Nanobody variants against a NIPSNAP domain-containing protein

A methionine in a helix of the target, a NIPSNAP domain-containing protein from Gammaproteobacteria, offers a flexible, nonpolar side chain to the binding site. The starting nanobody meets it with leucine, phenylalanine and tyrosine. Every structure and binding outcome here is a computational judgement of a modelled interface, not a measurement.

Target sequence: MATYHLRRYFLASDDATIAYLDIWHAHVASLAALNIATEGFFTVAERPREIVALLRFAEGANPEQAICDYMASPGFTQDMVGFDMTQIKHVEVQTLSPSVGSPLT

Starting nanobody: QVQLVESGGGVVQPGRSLRLSCAASGFTGPVVLMGWYRQAPGKQRELVARIAVGSGSTNYADSVKGRFTISRDNSKNTMYLQMNSLKPEDTAVYYCAAFELLRNGGYDHYWGQGTQVTVSS

This is the structural model for those sequences.
Amino acid sequence: MATYHLRRYFLASDDATIAYLDIWHAHVASLAALNIATEGFFTVAERPREIVALLRFAEGANPEQAICDYMASPGFTQDMVGFDMTQIKHVEVQTLSPSVGSPLT
Amino acid sequence: QVQLVESGGGVVQPGRSLRLSCAASGFTGPVVLMGWYRQAPGKQRELVARIAVGSGSTNYADSVKGRFTISRDNSKNTMYLQMNSLKPEDTAVYYCAAFELLRNGGYDHYWGQGTQVTVSS
């Protein structure tokens, strides 16, 4: 069974949120290059400066190491060109395991 | 506690060079990214250069490409900014930032106190 991250990104401004949401289109491909699937990325109606992403890691992967490798990758570096990462105030992460019968496995 | 200490700022004439250093300590998790930012009076803080710790991949603001070089000592959490061909427009307080990966896969960032660079004729 795969391991998942529910990741919450809290942005400092409306402009930063718009910019980072657009970057998530590029992140889908750059994550996939490191065998990290994006199941979805979302806005949050009640929190307009929050972006949510659901990631799936390969079976047997260490999610912490996979994120470390991703953030060091050329793909991540290219995605973030022109974006000030300090506009991401905080990133909250929950590690999830699929329950029996869940559509995601 | 996490500490970032910048040094190497000063007053120089246009066309001269400066090298900034940022000594980083006190992290409990891996530092994954480091960067230099600057803020001129009355302006917003802007990214100057960023380096990925693992790969060494770099990114630069258009205004400094070809003139500034970010580098890192692989054996230390020490980052450098070589600033060549300095212009009056480069006058600012320069800050280093570092991004620490948390055990759960999130990250936080930290700022230094800043070092002043003044380029004047």
């Amino acid at each position: 069974m795969a391991t998942y991250h529910l990741r919450r990104y809290f942005l400092a401004s409306d402009d930063a949120t718009i910019a980072y949401l657009d970057i998530w289109h590029a992140h889908v491909a750059s994550l996939a290059a490191l065998n990290i699937a994006t199941e979805g990325f979302f806005t949050v109606a009640e929190r307009p400066r929050e972006i949510v992403a659901l990631l799936r890691f390969a079976e047997g992967a260490n999610p912490e190491q996979a994120i470390c490798d991703y953030m060091a990758s050329p793909g991540f570096t290219q995605d973030m060109v022109g974006f000030d990462m300090t506009q991401i105030k905080h990133v909250e992460v929950q590690t999830l395991s699929p329950s029996v019968g869940s559509p995601l496995t | 506690q996490v500490q970032l200490v910048e040094s190497g700022g000063g007053v120089v004439q246009p066309g001269r060079s400066l090298r900034l250093s940022c000594a980083a300590s006190g992290f409990t998790g891996p530092v994954v990214l480091m960067g230099w930012y600057r803020q001129a009076p009355g302006k917003q803080r802007e990214l100057v250069a960023r380096i990925a710790v693992g790969s060494g991949s770099t990114n630069y603001a258009d205004s400094v490409k070809g003139r500034f070089t970010i580098s890192r000592d692989n054996s230390k959490n020490t980052m450098y900014l070589q600033m060549n061909s300095l212009k009056p427009e480069d006058t600012a307080v320069y800050y280093c930032a570092a991004f620490e990966l948390l055990r759960n896969g999130g990250y936080d960032h930290y700022w230094g106190q800043g070092t002043q660079v003044t380029v004047s004729s």

Residues are numbered sequentially along each chain, not by an antibody scheme, making that methionine target M85. Every swap is in the binder, and each candidate is built from and compared with the best design so far.

1. Q: Does S55Y enhance predicted binding to the target? A: No, predicted binding is about the same. In CDR2, binder S55 rests against target A72 and hydrogen-bonds to its backbone. Tyrosine gives up that bond but spreads across target A72, S73 and P74. The wider contact brings no clear benefit, and serine stays.

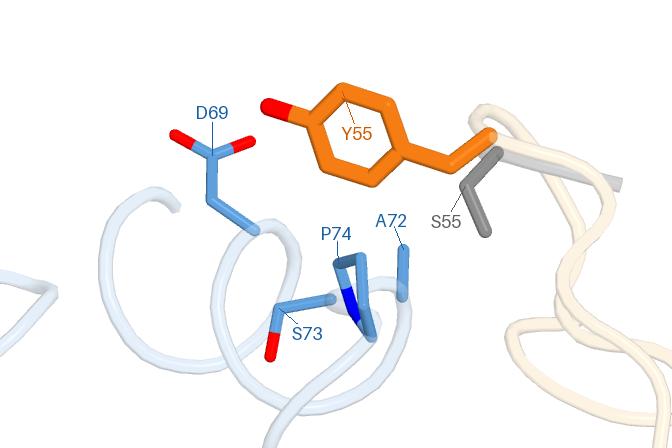
S55Y is shown with the old side chain in gray, the new one in orange, and target D69, A72, S73 and P74 in blue. Only one of the repeated predictions is pictured each time, with dashes for its possible hydrogen bonds; some don't hold up in repeat predictions, and the text doesn't count them.

2. Q: Suppose N104V is introduced: what happens to binding? A: Predicted binding decreases. Binder N104, in CDR3, lies against V93 on a target strand. Valine cannot be placed reliably, so its contacts offer no explanation, though the position may prefer a polar side chain. The swap is dropped.

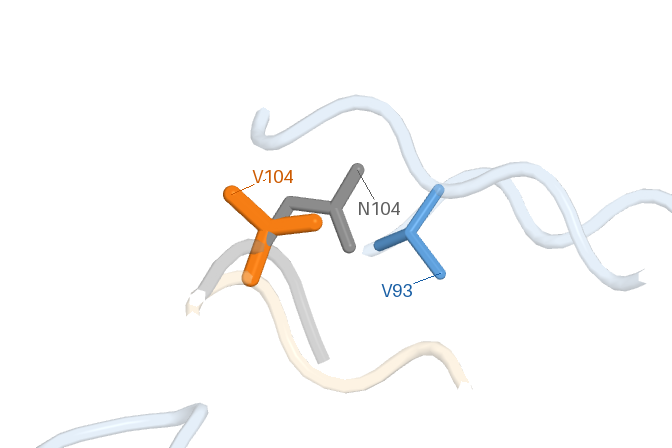
N104V is shown with target V93.

3. Q: Is L101Y better, worse or a tie for predicted binding? A: Worse. Binder L101, in CDR3, makes a nonpolar contact with C68 on a target helix. The tyrosine's placement is uncertain, so it is only an inference that a rigid ring fits here less well. Leucine stays.

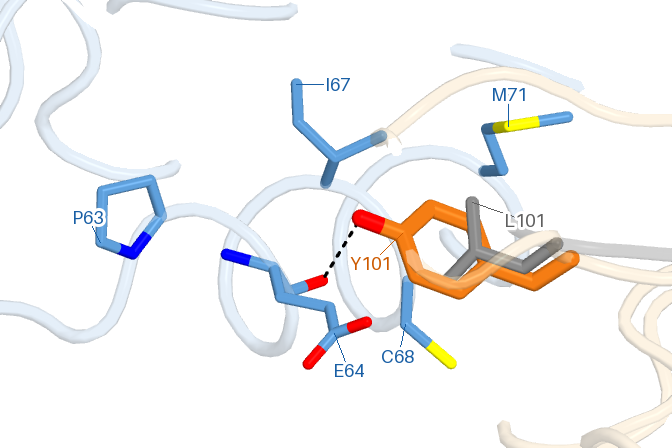
L101Y is shown with target P63, E64, I67, C68 and M71.

4. Q: Briefly, what does N59K with N104F do to binding? A: The pair is predicted to impair it. Beforehand, binder N59 touches target V81 and binder N104 touches target V93. Neither replacement has a dependable modelled position, and the loss cannot be assigned to either alone. Both are dropped.

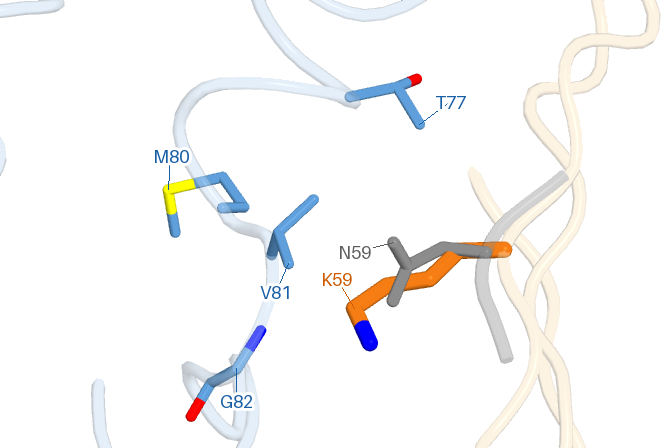
N59K is shown with target T77, M80, V81 and G82.

5. Q: Does F99W with N104S give better affinity than the best design so far? A: Yes, better predicted affinity. In CDR3, tryptophan covers target M85 and T86 as phenylalanine does. Serine only grazes target H5, V93 and T95, replacing asparagine's firmer contact with V93, and binder R50 stops packing against target M80. The larger ring may cover the methionine more fully, but neither swap is tested alone. Both carry forward.

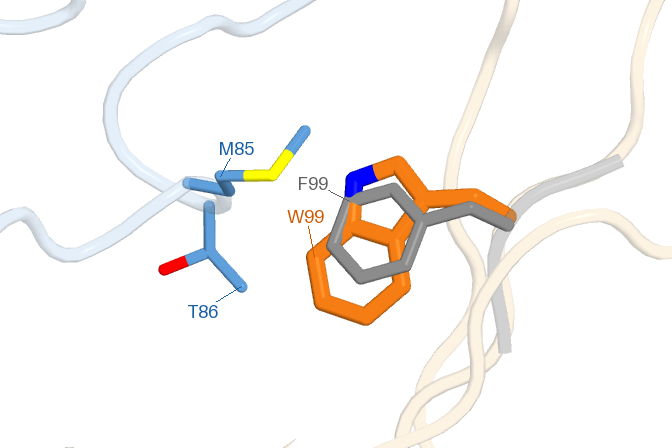
F99W is shown with target M85 and T86.

6. Q: Does L101F enhance binding? A: No, it reduces predicted binding. Where leucine touches target C68, phenylalanine also reaches E64, I67 and M71, but binder L33 loses target F76. Since tyrosine also fares worse, an aromatic ring here may be too bulky for the surrounding fit. Leucine stays.

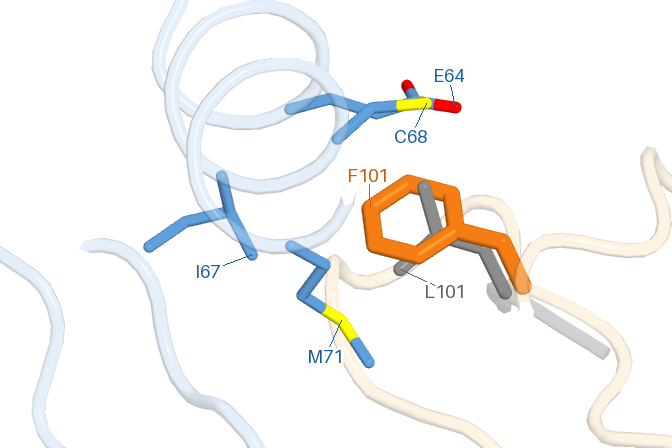
L101F is shown with target E64, I67, C68 and M71.

7. Q: If S55A is introduced, what happens to binding? A: Predicted binding stays put. Lacking a hydroxyl, alanine loses the hydrogen bond to target A72 and merely brushes that residue. Binder Y37 also stops packing against target D84. The serine's bond appears dispensable, but with no gain the swap is not kept.

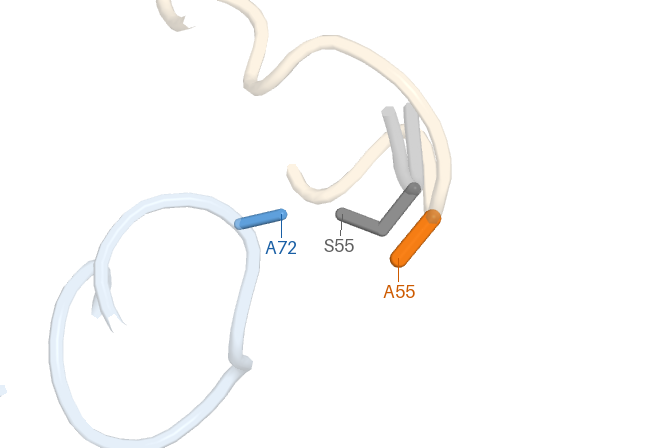
S55A is shown with target A72.

8. Q: Which tag fits the predicted binding of S57R: better, worse or tie? A: Better. Binder S57, in CDR2, touches target T77, while arginine lies against both P74 and T77. Binder A52 loses its contact with target A72. No salt bridge appears, so the gain may come from arginine's long carbon chain reaching the nonpolar proline ring. R57 carries forward.

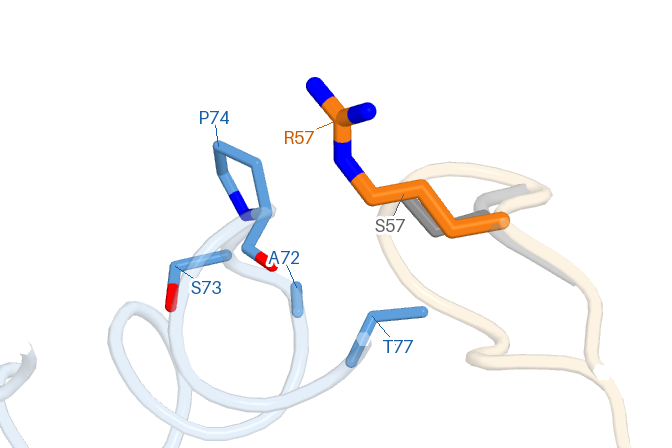
S57R is shown with target A72, S73, P74 and T77.

9. Q: In brief, how does R57D affect binding? A: It impairs predicted binding. Aspartate keeps target T77 but loses P74. Elsewhere, binder L33, R50 and S55 lose their packing against target M71, M85 and A72 respectively, while binder P30 gains target C68. A short, charged side chain seems a poor cover for this patch, and the swap is dropped.

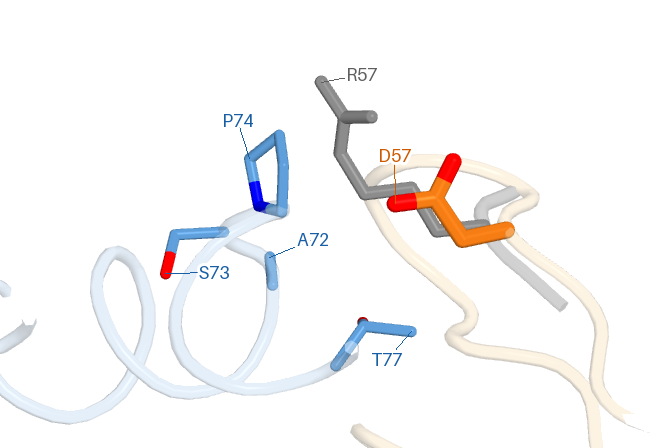
R57D is shown with target A72, S73, P74 and T77.

10. Q: Does G29R give better affinity than the best design so far? A: Yes, better computed affinity. Binder G29, in CDR1, has no lasting contact with the target. Arginine forms a salt bridge with E64 on a target helix, and this new pairing of opposite charges probably explains the gain. R29 carries forward.

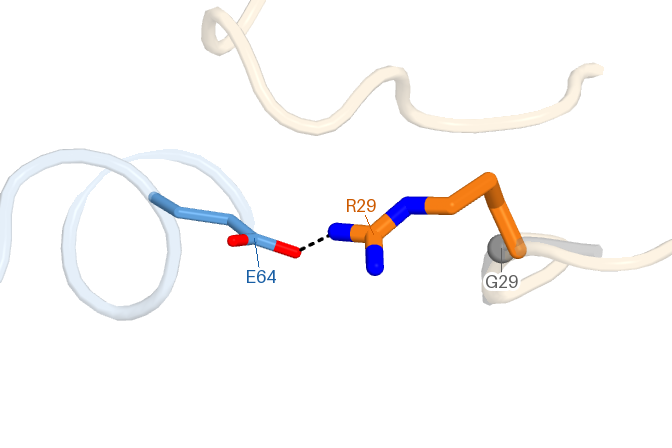
G29R is shown with target E64.

11. Q: Does N59R enhance binding? A: No, it greatly reduces predicted binding. In the best design so far, binder N59 in CDR2 only skims target T77 and V81. Arginine settles against V81, but binder R50 loses its hydrogen bond to the target F83 backbone and its contact with M85. Binder R57 also loses target T77. The long, positive side chain may disturb these neighbouring arginines, so its own contact comes at a cost. Asparagine stays.

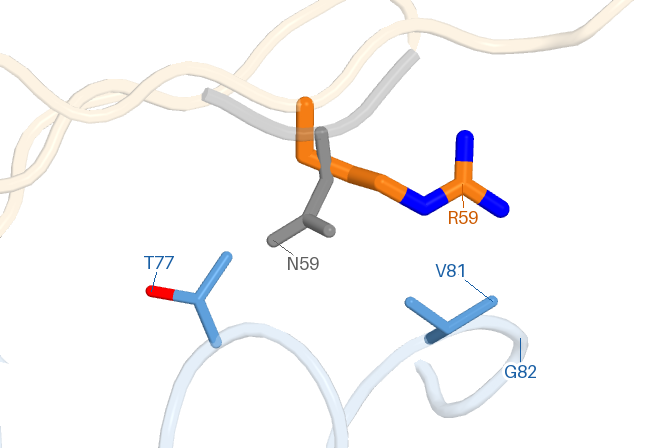
N59R is shown with target T77, V81 and G82.

12. Q: Suppose R57L and D108L go in together: what happens to binding? A: Predicted binding increases. Binder L57 covers target P74 and T77, as arginine does. In CDR3, binder L108 makes only glancing contact with target K89 and H90, like the aspartate before it. Leucine may suit the proline's nonpolar surface, but the unchanged contacts do not reveal which swap helps. Both carry forward.

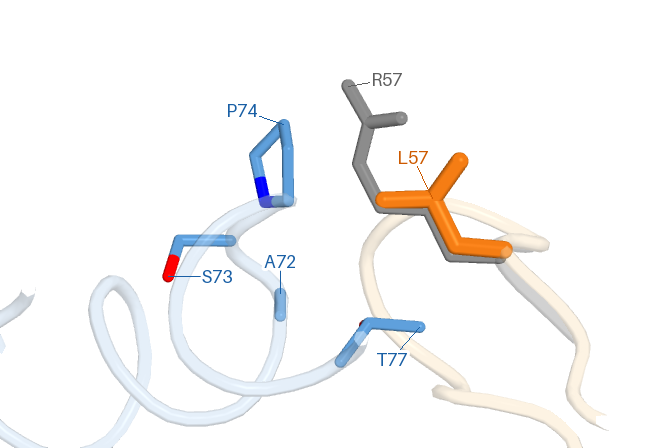
R57L is shown with target A72, S73, P74 and T77.

13. Q: For predicted binding, is Y107W better, worse or a tie? A: A tie. Binder Y107, in CDR3, nestles against target M71, M85 and V91, and its backbone hydrogen-bonds to that of V91. Tryptophan preserves all this and adds target I88. Either aromatic ring seems to serve this hydrophobic patch, and tyrosine stays.

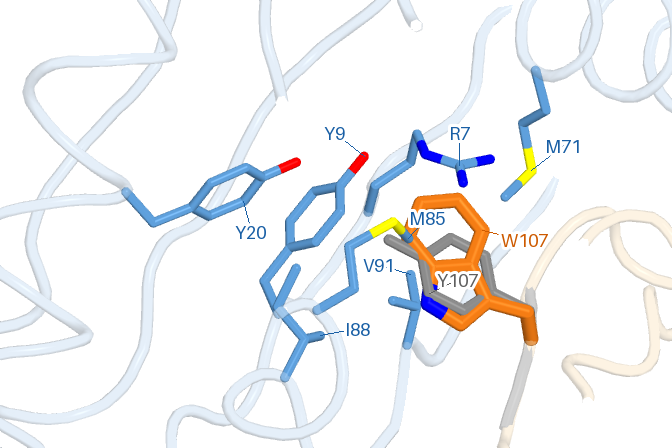
Y107W is shown with target R7, Y9, Y20, M71, M85, I88 and V91.

14. Q: Briefly, what does S55F do to binding? A: It severely impairs predicted binding. Serine's hydrogen bond and packing with target A72 vanish, and phenylalanine finds no stable partner. Binder L57, N59 and Y107 gain contacts with target S73, V81 and I88 respectively. Neither bulk nor the lost bond alone explains the large drop, since tyrosine and alanine both tie, albeit in earlier designs. Serine stays.

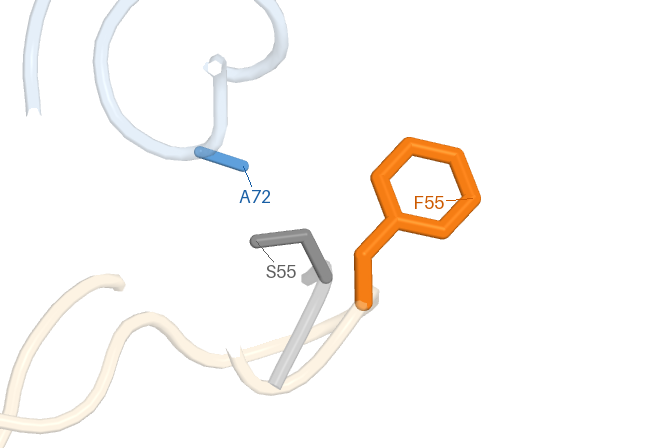
S55F is shown with target A72.

15. Q: Does G54A give better affinity than the best design so far? A: No, about equal predicted affinity. Glycine and alanine at this CDR2 position both just brush target A72. The added methyl group seems neither to help nor to obstruct, and glycine stays.

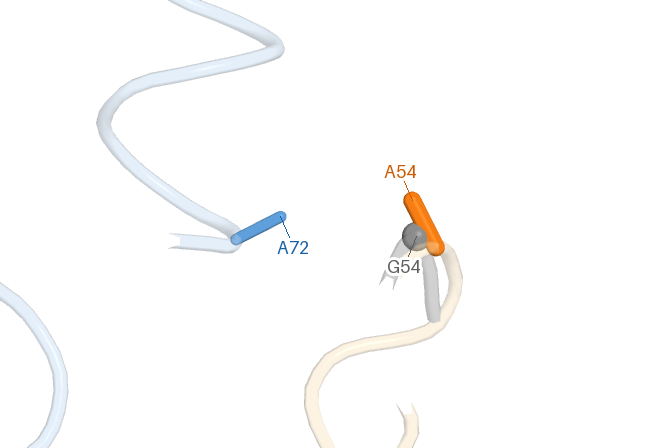
G54A is shown with target A72.

16. Q: Does L33W enhance binding? A: No, modelled binding is essentially unaltered. Binder L33, in CDR1, sits against target M71, F76 and M85. Tryptophan contacts target F76, T77 and M85 and hydrogen-bonds to the M71 backbone. However, binder N59 loses a hydrogen bond to the target T77 backbone, and binder Y107 loses target M85. Gains and losses may cancel, and leucine stays.

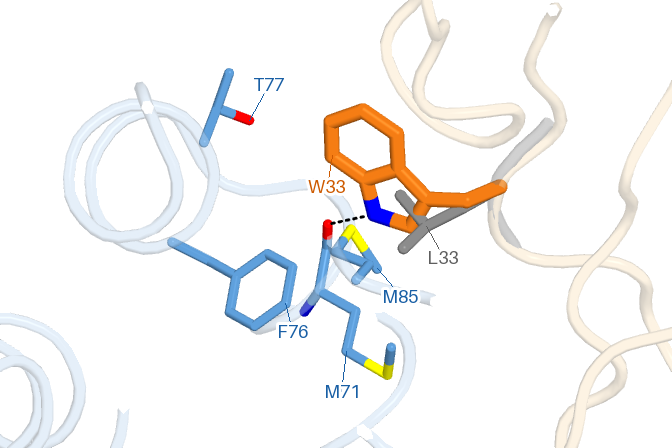
L33W is shown with target M71, F76, T77 and M85.

The best design overall is candidate 12, which differs from the start by G29R, S57L, F99W, N104S and D108L. Its predicted binding is far better than the starting nanobody's, and its interface is modelled with confidence.

Final nanobody: QVQLVESGGGVVQPGRSLRLSCAASGFTRPVVLMGWYRQAPGKQRELVARIAVGSGLTNYADSVKGRFTISRDNSKNTMYLQMNSLKPEDTAVYYCAAWELLRSGGYLHYWGQGTQVTVSS

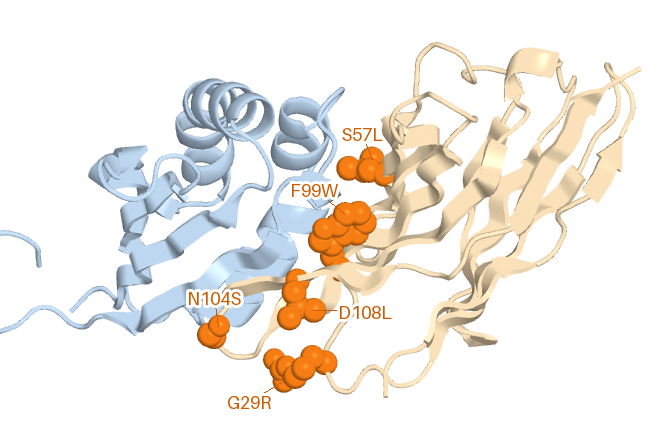
The whole final complex is shown with the target in pale blue, the binder in pale orange, and side chains that differ from the start as orange spheres.

Against this target, the predictions favor nonpolar cover over M71, F76, M85 and V91. The binder supplies it with V32, leucine or tryptophan at 33, and aromatic rings at 99 and 107. Polar anchors surround this patch: binder Y37 hydrogen-bonds to target D84, binder R50 to the target M80 and F83 backbones, and the binder G105 backbone to target R7, though no swap tests these positions.

Further out, the predictions favor arginine at binder 29 opposite target E64, leucine at binder 101 against target C68, and leucine or arginine at binder 57 to reach target P74. Small polar residues suit binder 55 and 59, where they bond to the target backbone. Binder W99, S104, L57 and L108 are supported only as members of paired swaps.

The binder choices that the predictions advise against are phenylalanine or tyrosine at 101, valine at 104, aspartate at 57 and, above all, arginine at 59 and phenylalanine at 55. They favor a side chain that fits with its neighbours over one that simply touches more of the target.